Side-chain requirements of a nanobody directed at a secreted protein

A site that mixes charged groups, exposed backbone and nonpolar side chains poses a problem of balance: a binder must cover the greasy parts while compensating polar groups for the water it displaces. The target here, identified only as Secreted Protein, presented such a surface across its strands, loops and helix.

Target sequence: MKPPVGSYVIDTRTGRLGIVMGHEGPYVQLRPYGGGREWDAEPSAVRHATQAERISVATAYANARSRGEVP

Starting nanobody (VHH): QVQLQESGGGLVQPGGSLRLSCAASGFNILFYLMSWVRQAPGEGREWVSGIAGVTGRTDYADSVKGRFTIARDNVKNTLYLLMDSLKSDDTAVYYCAKRDGGGFHRDLNLDYSWGQGTQVTVSS

Computed backbone of the complex, before any changes:
């Protein structure tokens, strides 16, 4: 299963939320919320993130920015 | 930029307890798999416990299950390891570790970032 570009997914190996950037070869290209180094995941290792998971990450990012802790 | 600073180690008697802390900066611990890994003298590194990124699922090596508890405080950006019923076999340097990514042929970097470690000594 290949989630579409722009989808929010969980990399099930690590519990990380990623945003789908593309599908190169057998892999899904993911970027972290808020930017940073992209990584690749096998399609079998990703699932769609729930709304609760998306909200949790967005909230944590917004709180970190509010405290000046984002790089 | 990424910094992991462990603390809370020390000398303790068998049956005792310790709480290890890992203060993280340069990233948000909620976004990554965070682990405790230990290395006893003359041994390879042994994975101890992990807490998954946004899912928060915890896991433990069989050797510590029921005695150790991994926890985190996302407001303080701090990872903890609560260690109870300590045994001499638990003597080791304990490292906090951040899983960086899944890796791909084009990315040759290591998948973990490590702290400097904190010594735990359980003396009989």
């Amino acid at each position: 299963m290949k989630p579409p570009v722009g989808s929010y997914v969980i990399d099930t190996r690590t519990g990380r939320l990623g945003i789908v950037m593309g599908h190169e070869g057998p892999y899904v290209q993911l970027r972290p919320y808020g930017g940073g180094r992209e990584w690749d995941a096998e399609p079998s290792a990703v699932r769609h993130a729930t709304q609760a998971e998306r909200i949790s990450v967005a909230t944590a990012y917004a709180n970190a920015r509010s405290r000046g802790e984002v790089p | 930029q990424v910094q992991l600073q462990e603390s809370g180690g020390g000398l303790v008697q068998p049956g005792g307890s310790l709480r290890l802390s890992c203060a993280a900066s340069g990233f948000n611990i909620l976004f990554y798999l965070m682990s405790w890994v230990r290395q006893a003298p003359g041994e390879g590194r042994e994975w101890v416990s992990g807490i998954a990124g946004v899912t928060g699922r915890t896991d433990y090596a069989d050797s510590v299950k029921g005695r150790f508890t991994i926890a985190r405080d996302n407001v303080k950006n701090t990872l903890y390891l609560l260690m109870d019923s300590l045994k001499s076999d638990d003597t080791a340097v304990y490292y906090c570790a951040k899983r960086d990514g899944g890796g791909f042929h084009r990315d040759l970097n290591l998948d973990y970032s490590w702290g400097q470690g904190t010594q735990v000594t359980v003396s009989s």

All structures and binding effects described here were computed, and would need to be confirmed by experiment. Each trial applied one edit to the template, meaning the best design so far. Edited residues always belong to the binder, and numbering runs sequentially along each chain, not by an antibody scheme.

Trial 1 made the edit N109R in CDR3. The starting design had no reliable pose on the target, so the partners of N109 were unknown. The predicted effect was to leave binding about as it was, and the edit was dropped. The variant could not be placed either, leaving no structural explanation.

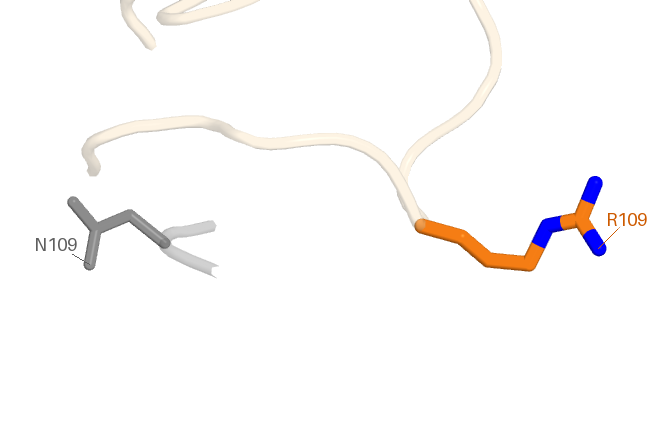
N109R is shown with the old binder laid onto the new pose and no target residue close enough to draw; close-ups show the old side chain gray, the new one orange and target residues blue. Each close-up shows one of several predicted models, with close polar atoms joined by dashes; a bond that most other predictions lack is treated as absent in the text.

Trial 2 introduced T55Q in CDR2, where the threonine's contacts were likewise undefined. Of the two designs, the template was the better predicted binder. The pose remained uncertain, so the cost of the longer polar side chain could not be traced to a contact.

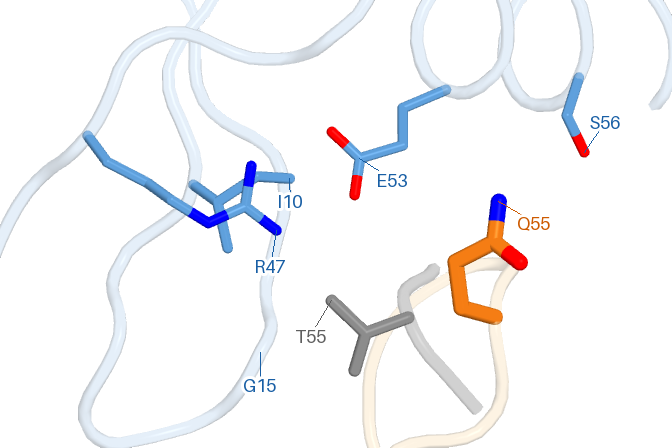
T55Q is shown with target I10, G15, R47, E53 and S56.

Trial 3 tested V54Q at the neighboring valine, also without assignable partners. The edit was predicted to disfavor complex formation. No dependable pose emerged, although the loss of nonpolar character may have mattered.

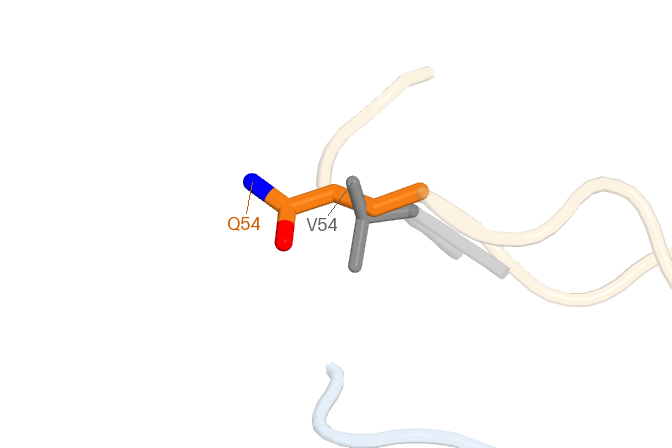
V54Q is shown with the old binder laid onto the new pose and no target residue within drawing range.

Trial 4 made F104D in CDR3, replacing a phenylalanine of unknown contacts. Applied to the template, it favored modelled binding and was carried forward. The binder now had a defined pose, with D104 grazing target R13. An acid near that arginine may have offered electrostatic attraction, but so light a contact explained little by itself.

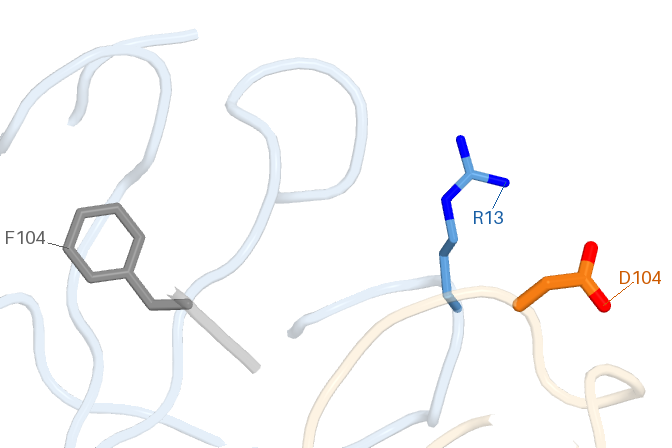
F104D is shown with target R13, the old binder laid onto the new pose.

Trial 5 introduced G53F in CDR2, where the glycine formed a main-chain hydrogen bond with the backbone of target T14. Set against the template, the variant was far inferior in computed binding. It lost the defined pose, suggesting that the close approach of the backbones left no room for a ring.

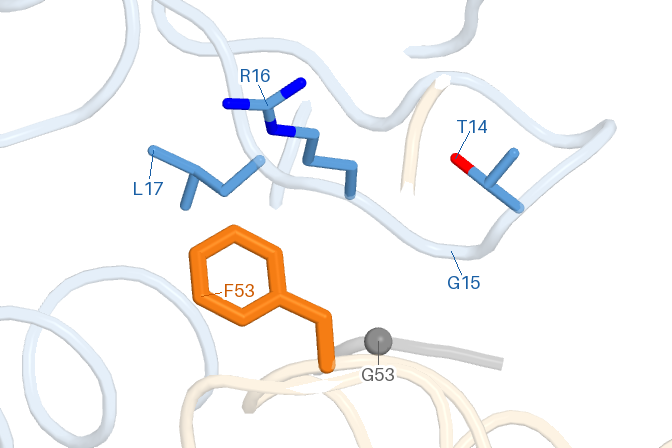
G53F is shown with target T14, G15, R16 and L17.

Trial 6 tested G101W in CDR3, at a glycine that lightly touched target T14, R16 and W39. The predicted effect was to weaken binding greatly. The variant could not be placed reliably, perhaps because the indole crowded the target or distorted a loop that relied on glycine's flexibility.

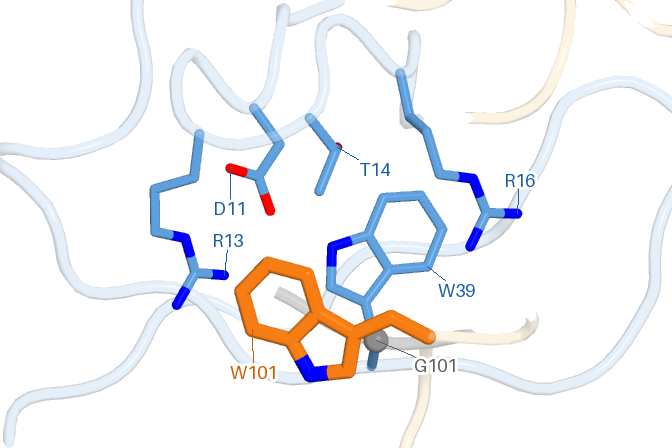
G101W is shown with target D11, R13, T14, R16 and W39.

Trial 7 made Y32D in CDR1, where the tyrosine lay against target R16. Between template and variant, the calculation preferred the template. The pose became uncertain. Although aspartate can pair with arginine, it was probably a poor substitute for the broad face of an aromatic ring.

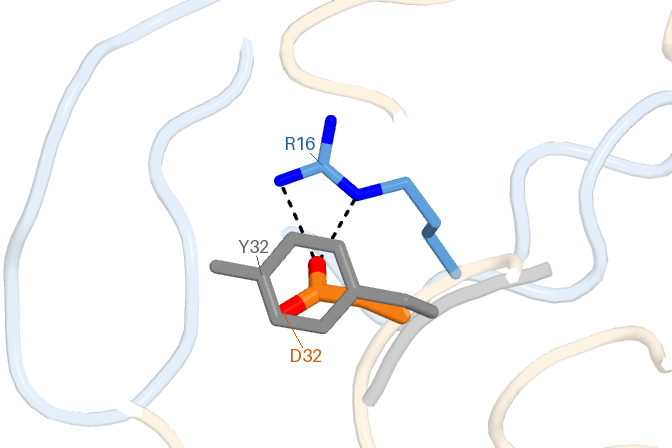
Y32D is shown with target R16.

Trial 8 introduced G102K in CDR3, at a glycine that skimmed target D11, T14, W39 and D40. The edit was predicted to disfavor complex formation strongly. No trustworthy pose remained, which suggested that the nearby acids could not compensate for the added bulk or lost backbone freedom.

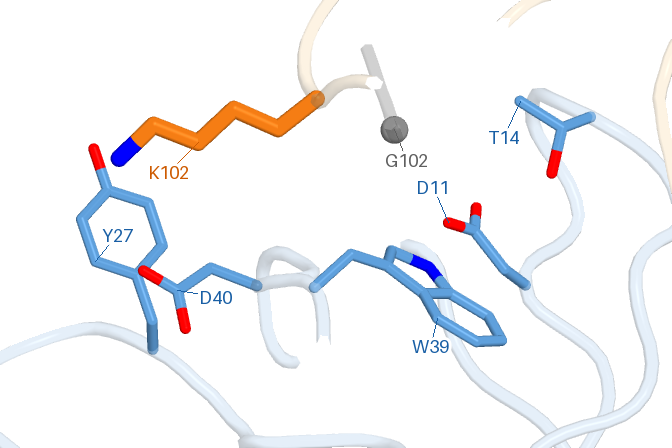
G102K is shown laid onto the earlier design's pose, with target D11, T14, Y27, W39 and D40.

Trial 9 tested V54Y. In the template, V54 rested against target E53 and V57 and shared a backbone hydrogen bond with target G15. The edit heavily disfavored modelled binding, and the binder's position became unclear. Taken with V54Q, this suggested a preference for a compact nonpolar side chain.

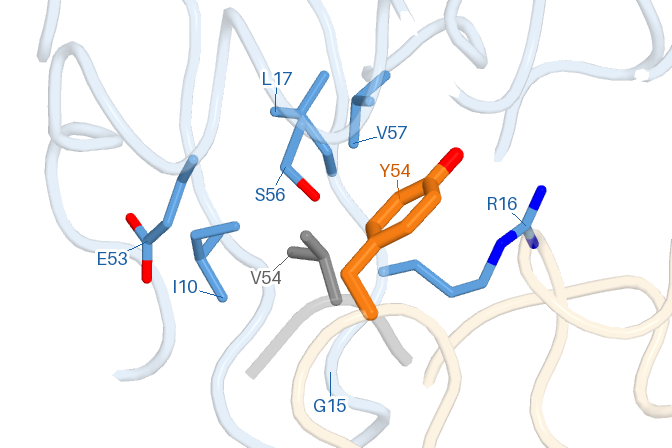
V54Y is shown with target I10, G15, R16, L17, E53, S56 and V57.

Trial 10 made G102L, replacing the glycine that bordered target D11, T14, W39 and D40. Compared with the template, the variant's predicted binding was far inferior. Leucine, like lysine, left no reliable pose, pointing to size or loop geometry more than charge.

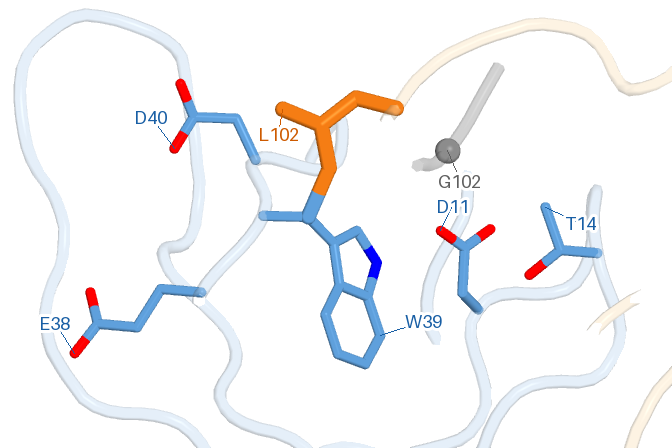
G102L is shown with target D11, T14, E38, W39 and D40.

Trial 11 introduced N28I in CDR1, where the asparagine only brushed A60 and A64 on the target helix. The computed effect was to strengthen binding greatly, and the variant became the template. I28 nestled against target A60, Y61, A64 and V70, while binder F31 gained contact with target Y33. A branched hydrocarbon probably suited this nonpolar patch better than an amide, which is costly to remove from water.

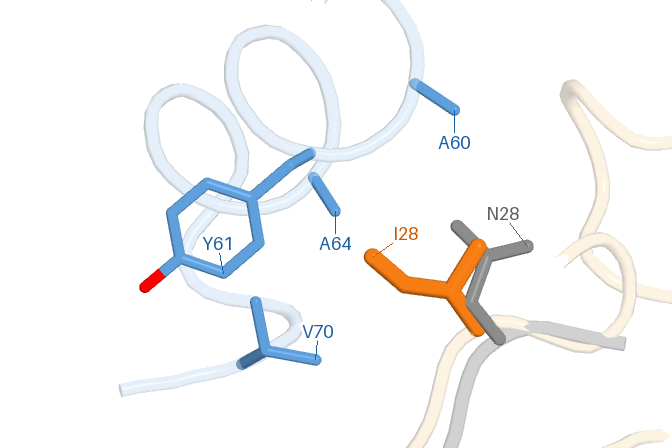
N28I is shown with target A60, Y61, A64 and V70.

Trial 12 tested F31M in CDR1. The phenylalanine sat against target Y33, V57 and Y61, and its backbone hydrogen-bonded to target R16. Neither design was clearly the better predicted binder, so the template stayed. Methionine kept these interactions except that with Y61, suggesting that a flexible nonpolar chain could do much of the ring's work.

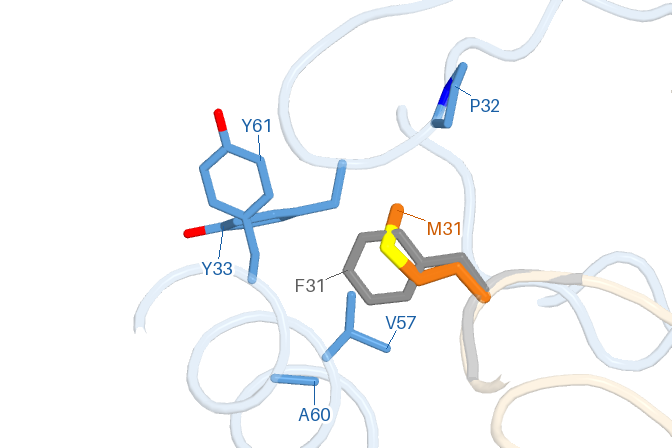
F31M is shown with target P32, Y33, V57, A60 and Y61.

Trial 13 made G102Y, at a glycine now in faint contact with target D11, T14 and W39. The edit was expected to disfavor complex formation strongly. Y102 leaned on target R13, and binder H105 gained a hydrogen bond to target D40. These added contacts did not explain the loss, but crowding or loop strain would fit tyrosine, leucine and lysine alike.

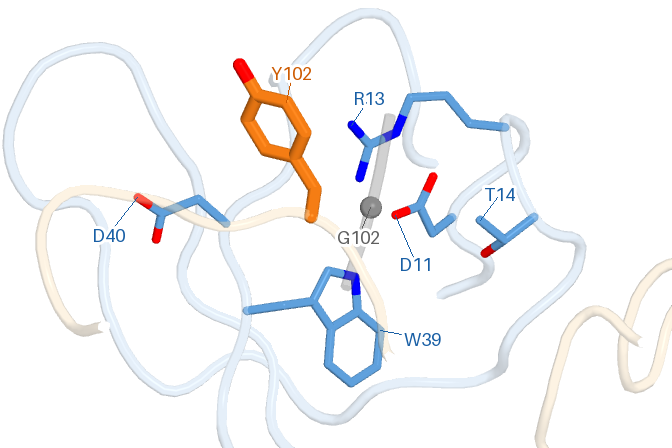
G102Y is shown with target D11, R13, T14, W39 and D40.

Trial 14 introduced G53H at the glycine whose backbone paired with that of target T14. Applied to the template, it sharply disfavored predicted binding. As with phenylalanine, the pose was no longer dependable, consistent with a space too tight for a ring of either polarity.

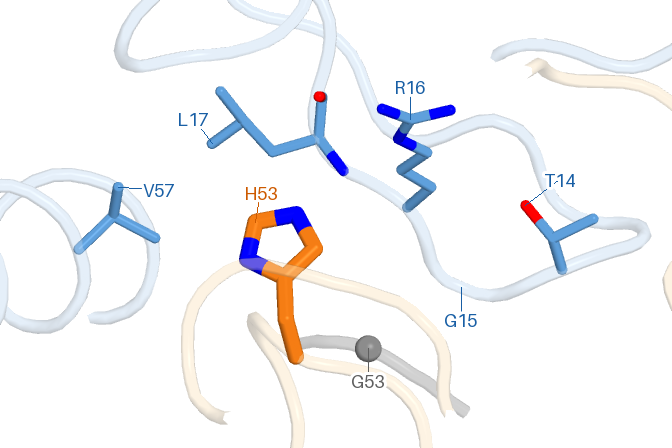
G53H is shown with target T14, G15, R16, L17 and V57.

Trial 15 tested R99L in CDR3, where the arginine made marginal contact with target T14 and R16. Set against the template, the variant was superior in computed binding and replaced it. L99 touched the same residues just as lightly, so contacts did not account for the gain. Removing a positive charge near target R16 may have relieved repulsion.

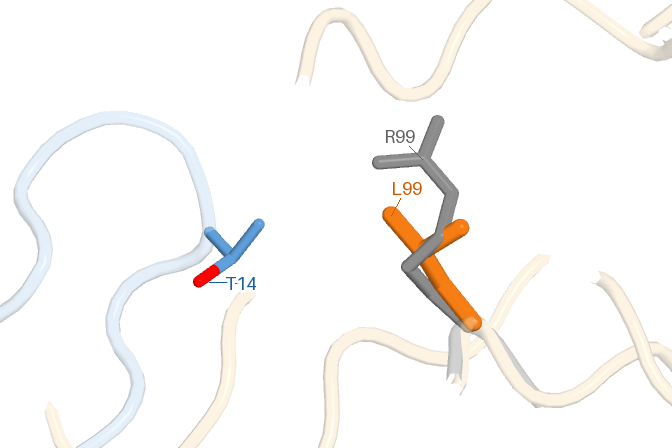
R99L is shown with target T14.

Trial 16 made T55H. The threonine lay against target G15, and their backbones were hydrogen-bonded. The predicted effect was to weaken binding greatly. H55 still contacted G15, but the hydrogen bond was gone and binder V54 no longer rested on target V57. Together with T55Q, this suggested that larger side chains fitted poorly here and could displace CDR2.

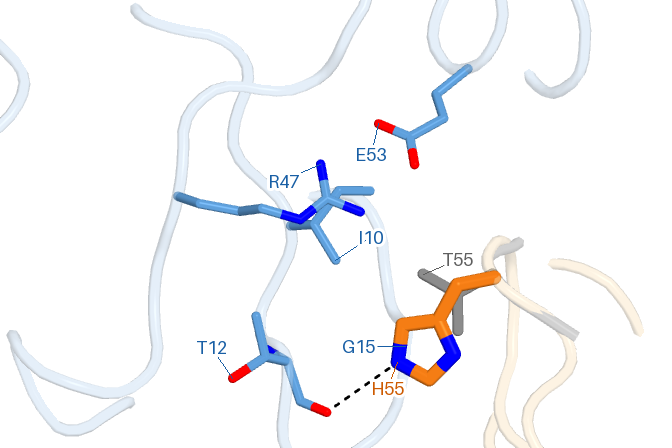
T55H is shown with target I10, T12, G15, R47 and E53.

The best design overall carried N28I, R99L and F104D. It was predicted to bind far better than the start, and its interface was modelled with confidence.

Final sequence: QVQLQESGGGLVQPGGSLRLSCAASGFIILFYLMSWVRQAPGEGREWVSGIAGVTGRTDYADSVKGRFTIARDNVKNTLYLLMDSLKSDDTAVYYCAKLDGGGDHRDLNLDYSWGQGTQVTVSS

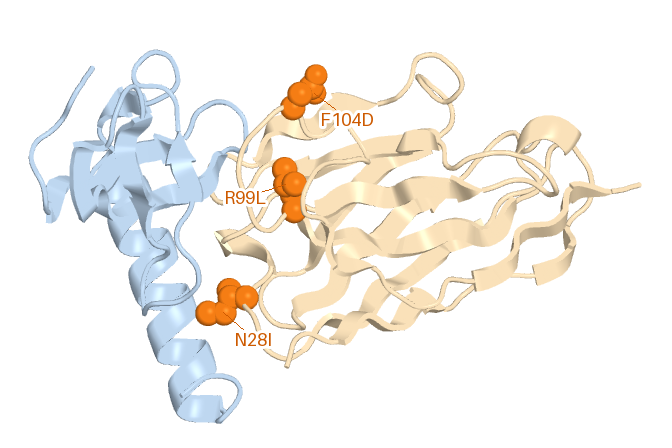
The whole final complex is shown with the target pale blue, the binder pale orange and the side chains that differ from the start as orange spheres.

The predictions favored a binder that covered the target's nonpolar surface with CDR1. This meant a hydrophobic residue such as isoleucine at position 28, against target A60, Y61, A64 and V70, and phenylalanine or methionine at 31, against target Y33 and V57. Tyrosine was preferred to aspartate at 32, beside target R16. In CDR2, the compact G53, V54 and T55 were favored, probably because they allowed backbone hydrogen bonding with target T14 and G15.

Other binder residues supported the modelled interface but were never varied, so their preferences remained unknown. L33 lay against target T14, and R57 hydrogen-bonded to the backbone of target T12. D100 contacted target R37 and hydrogen-bonded through its backbone to target R16, while D111 formed a salt bridge with R37.

In CDR3, the predictions favored glycine at 101 and 102, leucine over arginine at 99, and aspartate over phenylalanine at 104, the latter choices plausibly suiting the target's nearby arginines. Above all, they favored avoiding added bulk at binder positions 53 to 55, 101 and 102, where every larger side chain tried weakened computed binding.